# Nanobody variants against a Lactobacillus AraC-like ligand binding domain protein

The target is an AraC-like ligand binding domain protein from Lactobacillus, possibly a single domain of it: MLVDYPAGKRRQGGQADDYLITAISFLEDNFTDPACTISELCQQLGLSRSYIYNLFRNKTERSPQQFLTQLRMDQAKELLASSDLTVQAIAHSVGYNDSFTFSKAFKRYQGLSPKSWRQIKNDGN

The starting nanobody, numbered sequentially along its chain, is: EVQLVESGGGLVQPGGSLRLSCAASGFTFKPQHYIGWVRRAPGKGEELVARIYLLNGDTSYADSVKGRFTISADISKNTAYLQMNSLRVEDTAVYYCAKLIRYLNSGEYFAYYWGQGTLVTVSS

In silico complex, binder last:
Amino acid sequence: MLVDYPAGKRRQGGQADDYLITAISFLEDNFTDPACTISELCQQLGLSRSYIYNLFRNKTERSPQQFLTQLRMDQAKELLASSDLTVQAIAHSVGYNDSFTFSKAFKRYQGLSPKSWRQIKNDGN
Amino acid sequence: EVQLVESGGGLVQPGGSLRLSCAASGFTFKPQHYIGWVRRAPGKGEELVARIYLLNGDTSYADSVKGRFTISADISKNTAYLQMNSLRVEDTAVYYCAKLIRYLNSGEYFAYYWGQGTLVTVSS
């Protein structure tokens, strides 16, 4: 299946769709802050963890944590390829307190360590 | 209130051109955003025709529109665009500007928020 978006208009399901838009916007606006967690999202929206989890799974086929990780890792990929920033600086800039945790998450996400990813991109010019 | 507002649709003859605009209000376009154009033709499903990643300007297009459509964005104006050239009758659809999420495994995109749409009619 190559088409994976819901049918219809800006507002389809009333309050649930509003919560999803708000939740995604919160994560997009705050992912660079290490204090941005799914617990903080739940507190800010006044919603339970199970409600937020089901909301994301039902609408996006993805957990809220997976979405947050994707925001962080997609930006990290571009910074590794397009800048001379250290891996530690990039980790901090995308919301990780330490570069070791970042590097493990990046390798799980991309299949390569941050250093290896950068090396491949630098060699390819 | 968060809004994406499409404009620039209308009636055009085959072979003609239109430029669609998508203005964001209530939020600011940011480098991490993926923006796209989704169309829905009468009696058919939705098709993601164009996508842009704002961080690096990377674009992709559905095969049905490659070489004819161009997506662009101006972050400073909070606006995205779809230039549609060499229009065909089968391009007739309501066109929606959308914020997208990129799926990890497939590389496909999910449109989780879109505007009211603008109608494009290509007819002799």

All structures and binding outcomes here are computed predictions, not measurements.

## CDR3 at the target's E61 loop and I21 helix

The first candidate carries Y103R/Y113H in CDR3, and predicted affinity rises. The starting nanobody cannot be placed reliably on the target, whereas this one can. R103 lies against target E61, forms a salt bridge with it and hydrogen-bonds to the backbone of target N58. H113 makes no lasting contact. Arginine looks like the more direct contributor, but the mutations arrive together, so neither can take the credit. This candidate becomes the current lead.

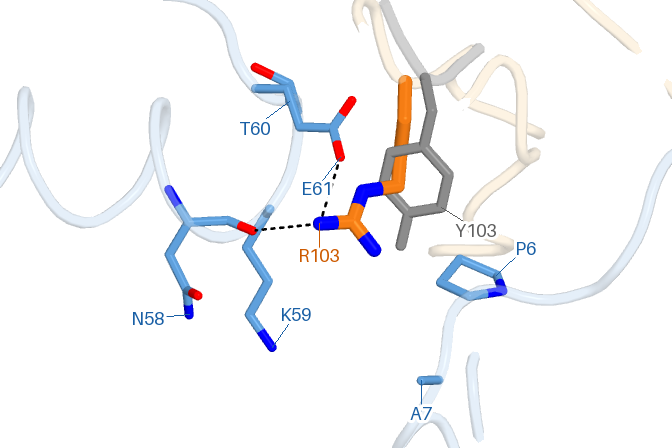
Y103R near target N58, K59, T60 and E61, with the old binder laid onto the new pose, the old side chain gray, the new one orange and target residues blue. Dashes in these pictures mark polar contacts in a single prediction; the text follows the consensus of the predictions, so the two can differ.

Next comes Y112A, also in CDR3, and the modelled interaction gets much stronger. Tyrosine rests on I21 and I24 of a target helix; alanine touches only I21, and binder I101 also loses contact with target T60. The contacts alone do not explain the gain, though the ring may have been too bulky for the loop to settle well. A112 is carried forward.

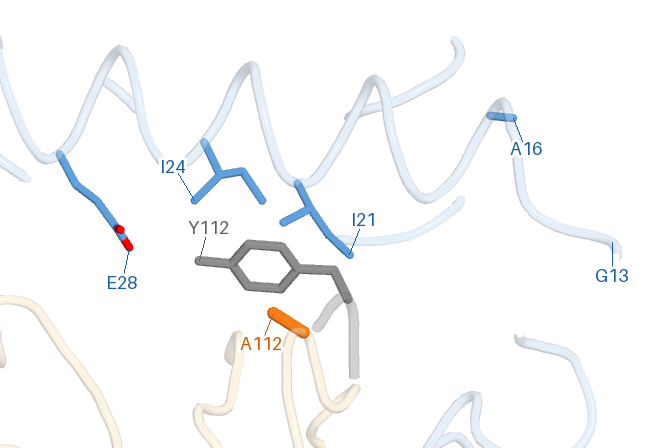
Y112A beside target I21, I24 and E28.

With A112D at the same position, predicted affinity falls sharply. Alanine's contact with target I21 gives way to a complex with no dependable arrangement. A carboxylate is costly to strip of water, and an isoleucine offers it nothing in return, so this site probably suits a side chain that is both small and nonpolar. The current lead keeps A112.

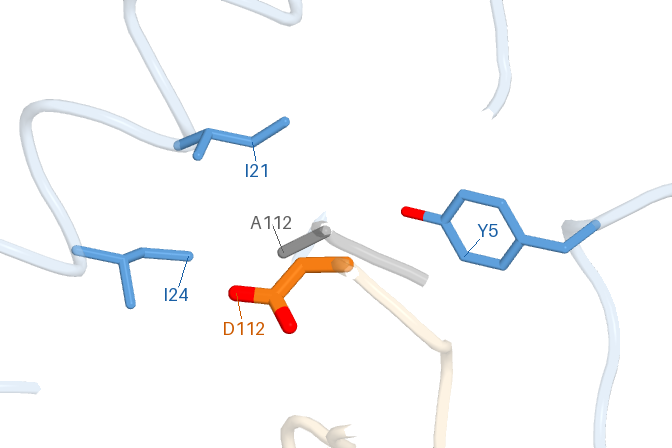
A112D with target Y5, I21 and I24.

## CDR1, CDR2 and the helix around target D74

The CDR1 mutation Q32G is strongly disfavored by the calculation. Glutamine fits against target F31 and L71 and hydrogen-bonds to Q75; with glycine, the model finds no convincing placement for the nanobody. Removing the side chain takes away those contacts and makes the backbone more flexible, and either effect could matter. Q32 stays.

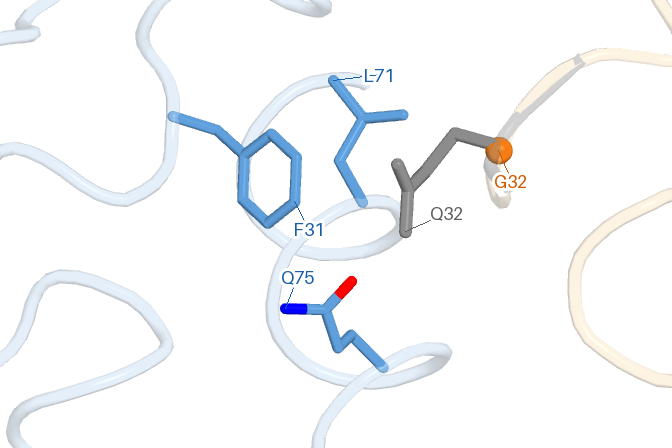
Q32G near target F31, L71 and Q75, with the variant laid onto the earlier design's pose.

In CDR2, N56Y leaves predicted affinity about where it was. Asparagine only grazes target E78, while tyrosine lies against target D74 and hydrogen-bonds to its side chain and backbone. Elsewhere, binder V38 loses contact with target Y5, and binder I101 with target F67. The gains and losses may cancel, and the mutation is not kept.

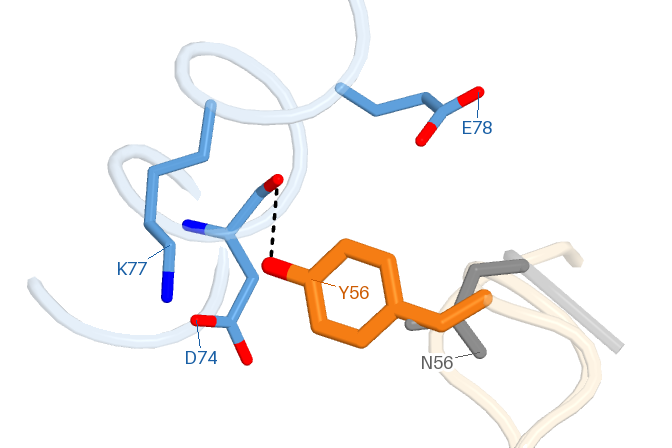
N56Y beside target D74, K77 and E78.

## The target's T60–R62 stretch and D74–E78 patch

Back in CDR3, the L104Q candidate ranks higher than the current lead. Both residues make a backbone-to-backbone hydrogen bond with target T60 and rest against E61 and R62, and the only other change is that binder I101 leaves target F67. No new contact accounts for the gain. A reasonable inference is that glutamine's flexible, polar side chain suits these charged neighbors better than leucine's hydrocarbon does. Q104 joins the current lead.

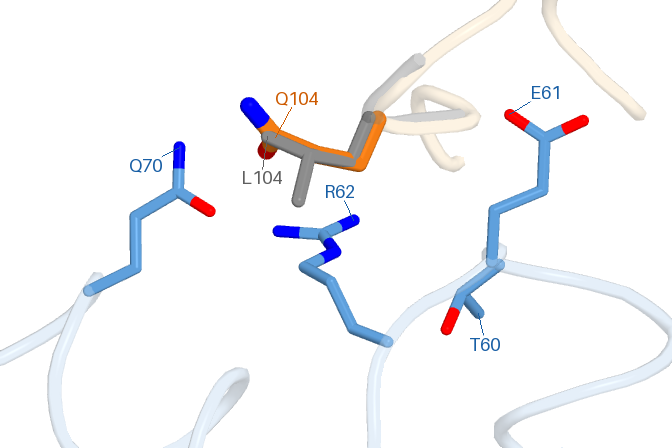
L104Q with target T60, E61, R62 and Q70.

Combining CDR2 and CDR3 mutations in L55N/E108F makes the modelled interaction weaker. L55 spans target D74 and E78, but asparagine retains only E78. Position 108 has no stable partner as either glutamate or phenylalanine. Binder I101 and F110 gain contacts with target F67 and I21, respectively, while binder R102 comes near the like charge of target R62. Reduced packing at 55 or that repulsion could contribute, but the mutations cannot be judged separately. Neither is kept.

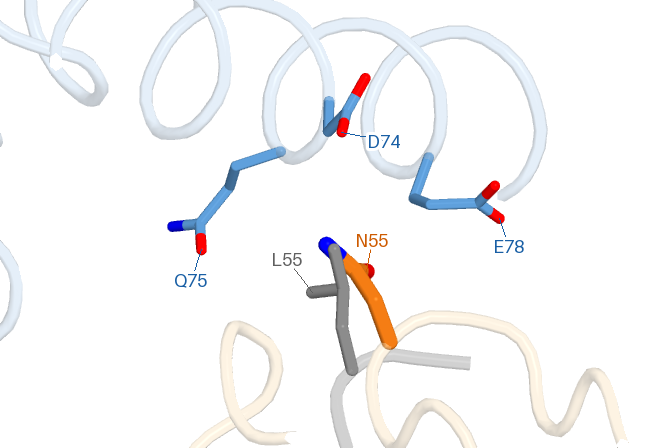
L55N beside target D74, Q75 and E78.

The CDR3 candidate R103I/F110Y is far less likely to bind, by the model. Isoleucine gives up arginine's salt bridge to target E61 and its packing against K59 and E61, making a backbone hydrogen bond to R62 instead. F110 sits on target L20 and K59, whereas tyrosine contacts D17, L20 and I21 and hydrogen-bonds to D17.

The whole nanobody also shifts. Some contacts appear, but binder Q32 leaves target L71, and the hydrogen bonds from binder H33 to target E28 and binder Y53 to target D74 break. The cost thus seems to be spread across the interface, and either mutation could be responsible. The current lead is unchanged.

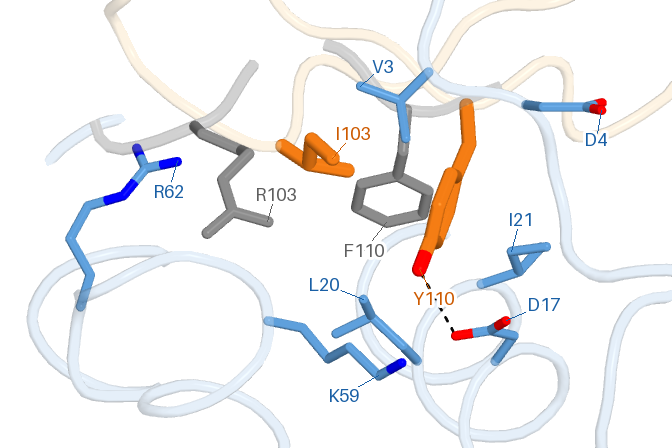
R103I/F110Y with target D17, L20, I21, K59 and R62.

For L55K, predicted affinity drops steeply. A positive charge might seem a natural match for target D74 and E78, yet lysine only brushes D74 and Q75 where leucine lay against both acids. Binder Y53 loses its hydrogen bond to target D74, binder R103 its salt bridge to target E61, and binder A112 its contact with target I21. Acidic residues also have carbon atoms to pack against, and fitting that surface appears to matter more here than matching charge. L55 stays.

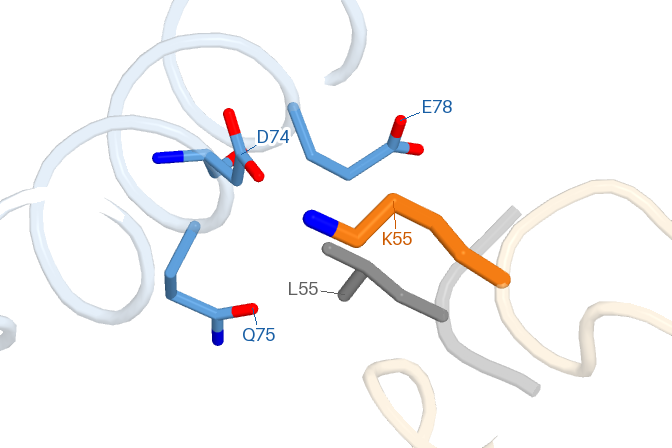
L55K beside target D74, Q75 and E78.

## Along CDR3 and across to CDR2

Y109N, in CDR3, ranks lower than the current lead. Tyrosine makes only glancing contact with target V3, while N109 forms backbone-to-backbone hydrogen bonds with target L2 and D4, and binder F110 gains contact with target I21. These added contacts do not explain the decline, which shows why new hydrogen bonds alone are a poor guide. Y109 is retained.

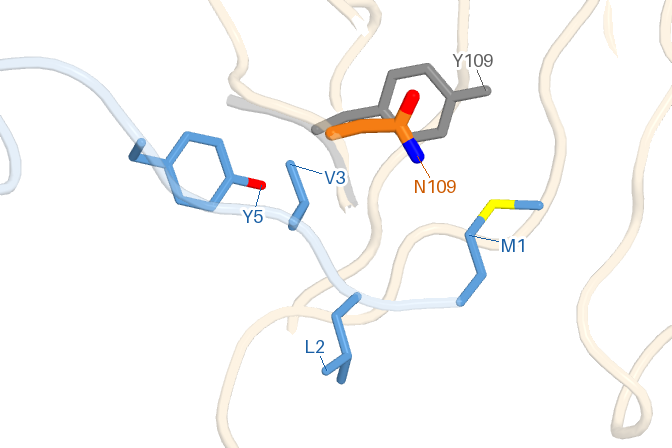
Y109N near target M1, L2, V3 and Y5.

With R102K, the modelled interaction is essentially unchanged. Either residue hydrogen-bonds to target R62 through its own backbone, and binder I101 regains contact with target F67. The swap preserves the positive charge and the bond does not use the side chain, which probably explains the tolerance. The current lead keeps R102.

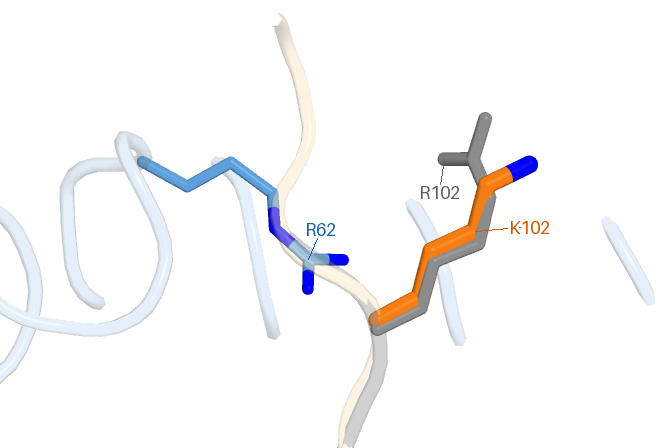
R102K beside target R62.

The calculation strongly disfavors Q104Y/S106Y. Y104 preserves glutamine's contacts with target T60, E61 and R62, but Y106 loses the hydrogen bond that serine's backbone makes to E61. Binder N105 also lets go of E61, and binder R103 comes off target K59. Despite new contacts with target F67 and V3, binder E108 now sits near the like charge of E61. The added rings may distort this closely engaged stretch of CDR3, though their separate effects are unknown. Both are dropped.

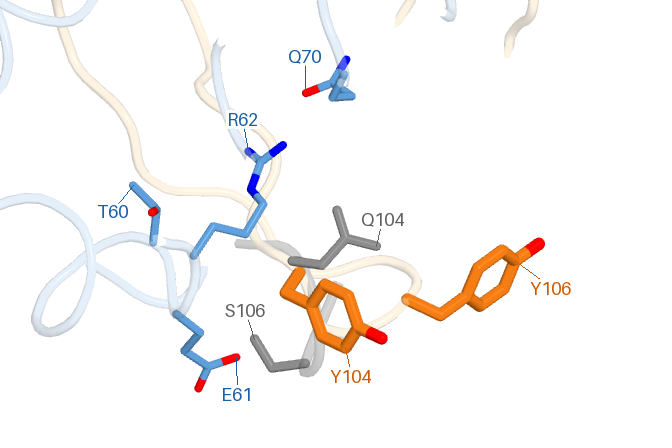
Q104Y/S106Y with target T60, E61, R62 and Q70.

Q104F changes that position alone, and predicted affinity falls a long way. The backbone bond to target T60 and the packing against R62 survive, but packing against E61 is replaced by a hydrogen bond from the binder's backbone. Neighboring R103 loses its salt bridge to target E61 and approaches the positive charge of target K59. Taken with leucine and tyrosine, this suggests that a flexible polar side chain fits here better than a greasy or aromatic one. Q104 remains.

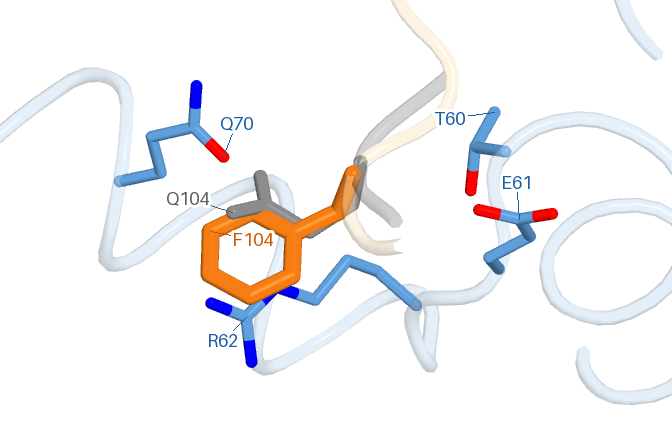
Q104F with target T60, E61, R62 and Q70.

The E108L/Y109T candidate ranks far lower. In the current lead, E108 has no persistent target contact and Y109 just reaches target V3, yet replacing both leaves no reliable binding arrangement. Such sparse contacts cannot explain the result; one or both residues may help shape CDR3. Neither mutation is carried forward.

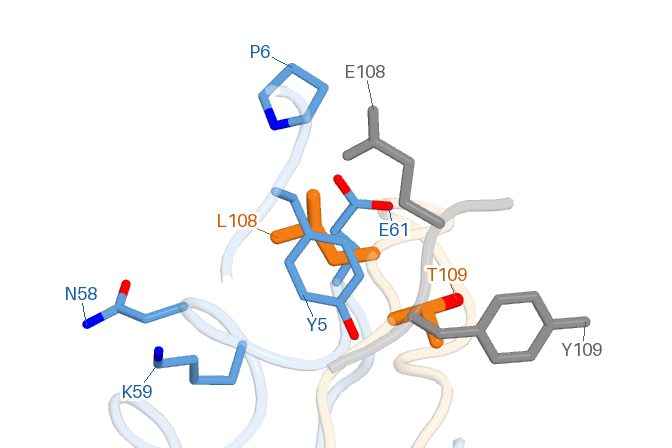
E108L/Y109T near target Y5, P6, N58, K59 and E61, with the variant laid onto the earlier design's pose.

In CDR2, L55F makes the modelled interaction much weaker. Leucine's contacts with target D74 and E78 become contacts with Q75, E78 and L79. Binder I101 picks up target F67, but binder Y53 loses its hydrogen bond to target D74, as it does with lysine at 55. Being nonpolar is apparently not enough: leucine's size and shape may let it cover D74 without disturbing Y53. The mutation is not kept.

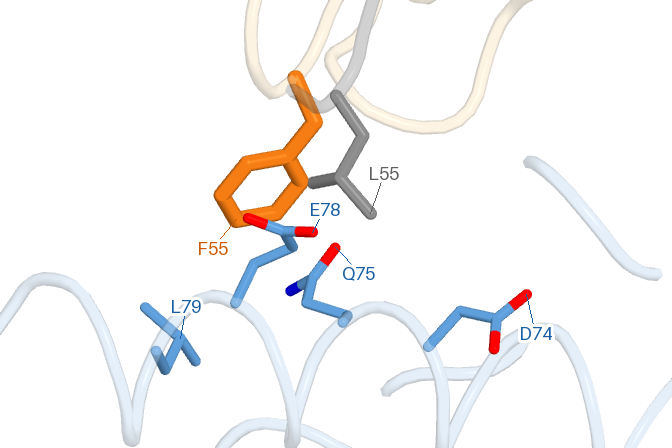
L55F beside target D74, Q75, E78 and L79.

## The interface as a whole

The best design of the series carries Y103R/L104Q/Y112A/Y113H. It ranks far higher than the start, and its interface is predicted with confidence.

Its sequence is: EVQLVESGGGLVQPGGSLRLSCAASGFTFKPQHYIGWVRRAPGKGEELVARIYLLNGDTSYADSVKGRFTISADISKNTAYLQMNSLRVEDTAVYYCAKLIRRQNSGEYFAAHWGQGTLVTVSS

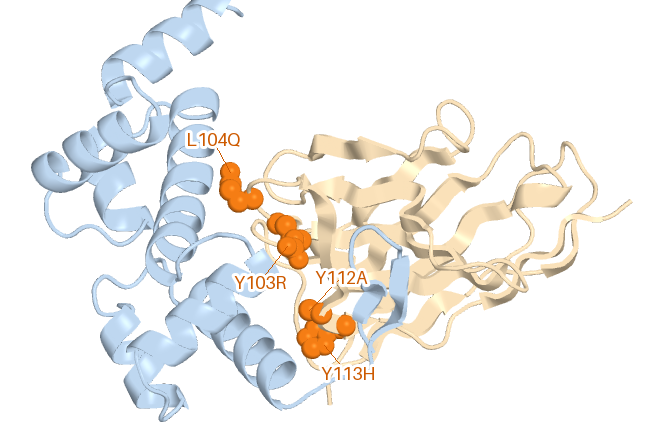
The whole final complex, with the target pale blue, the binder pale orange and the side chains that differ from the start as orange spheres.

The predictions favor a polar CDR3 segment along target K59 to R62. Binder residues 102 and 104 to 106 supply backbone hydrogen bonds, with arginine at 103 pairing with target E61 and glutamine preferred at 104. Nonpolar binder residues I101, F110 and A112 meet target I24, L20 and I21, respectively, with a small side chain favored at 112.

Around this core, the model favors binder Q32 against target L71, and a medium-sized aliphatic residue, L55, over target D74 and E78, alongside the hydrogen bond from binder Y53 to D74. Binder K30 and K99 form salt bridges with target D29 and E28, binder H33 hydrogen-bonds to E28, and framework V38 touches target V3, although no candidate varies these residues or Y53.

The calculation tolerates tyrosine at 56 and lysine at 102 without rewarding them. It argues against aspartate or a bulky ring at 112, glycine at 32, aromatics at 104, and lysine or phenylalanine at 55. It also favors leaving Y109 and the R103 and F110 pair in place. Above all, the predictions favor designs that keep both the R103 salt bridge to target E61 and the Y53 hydrogen bond to target D74.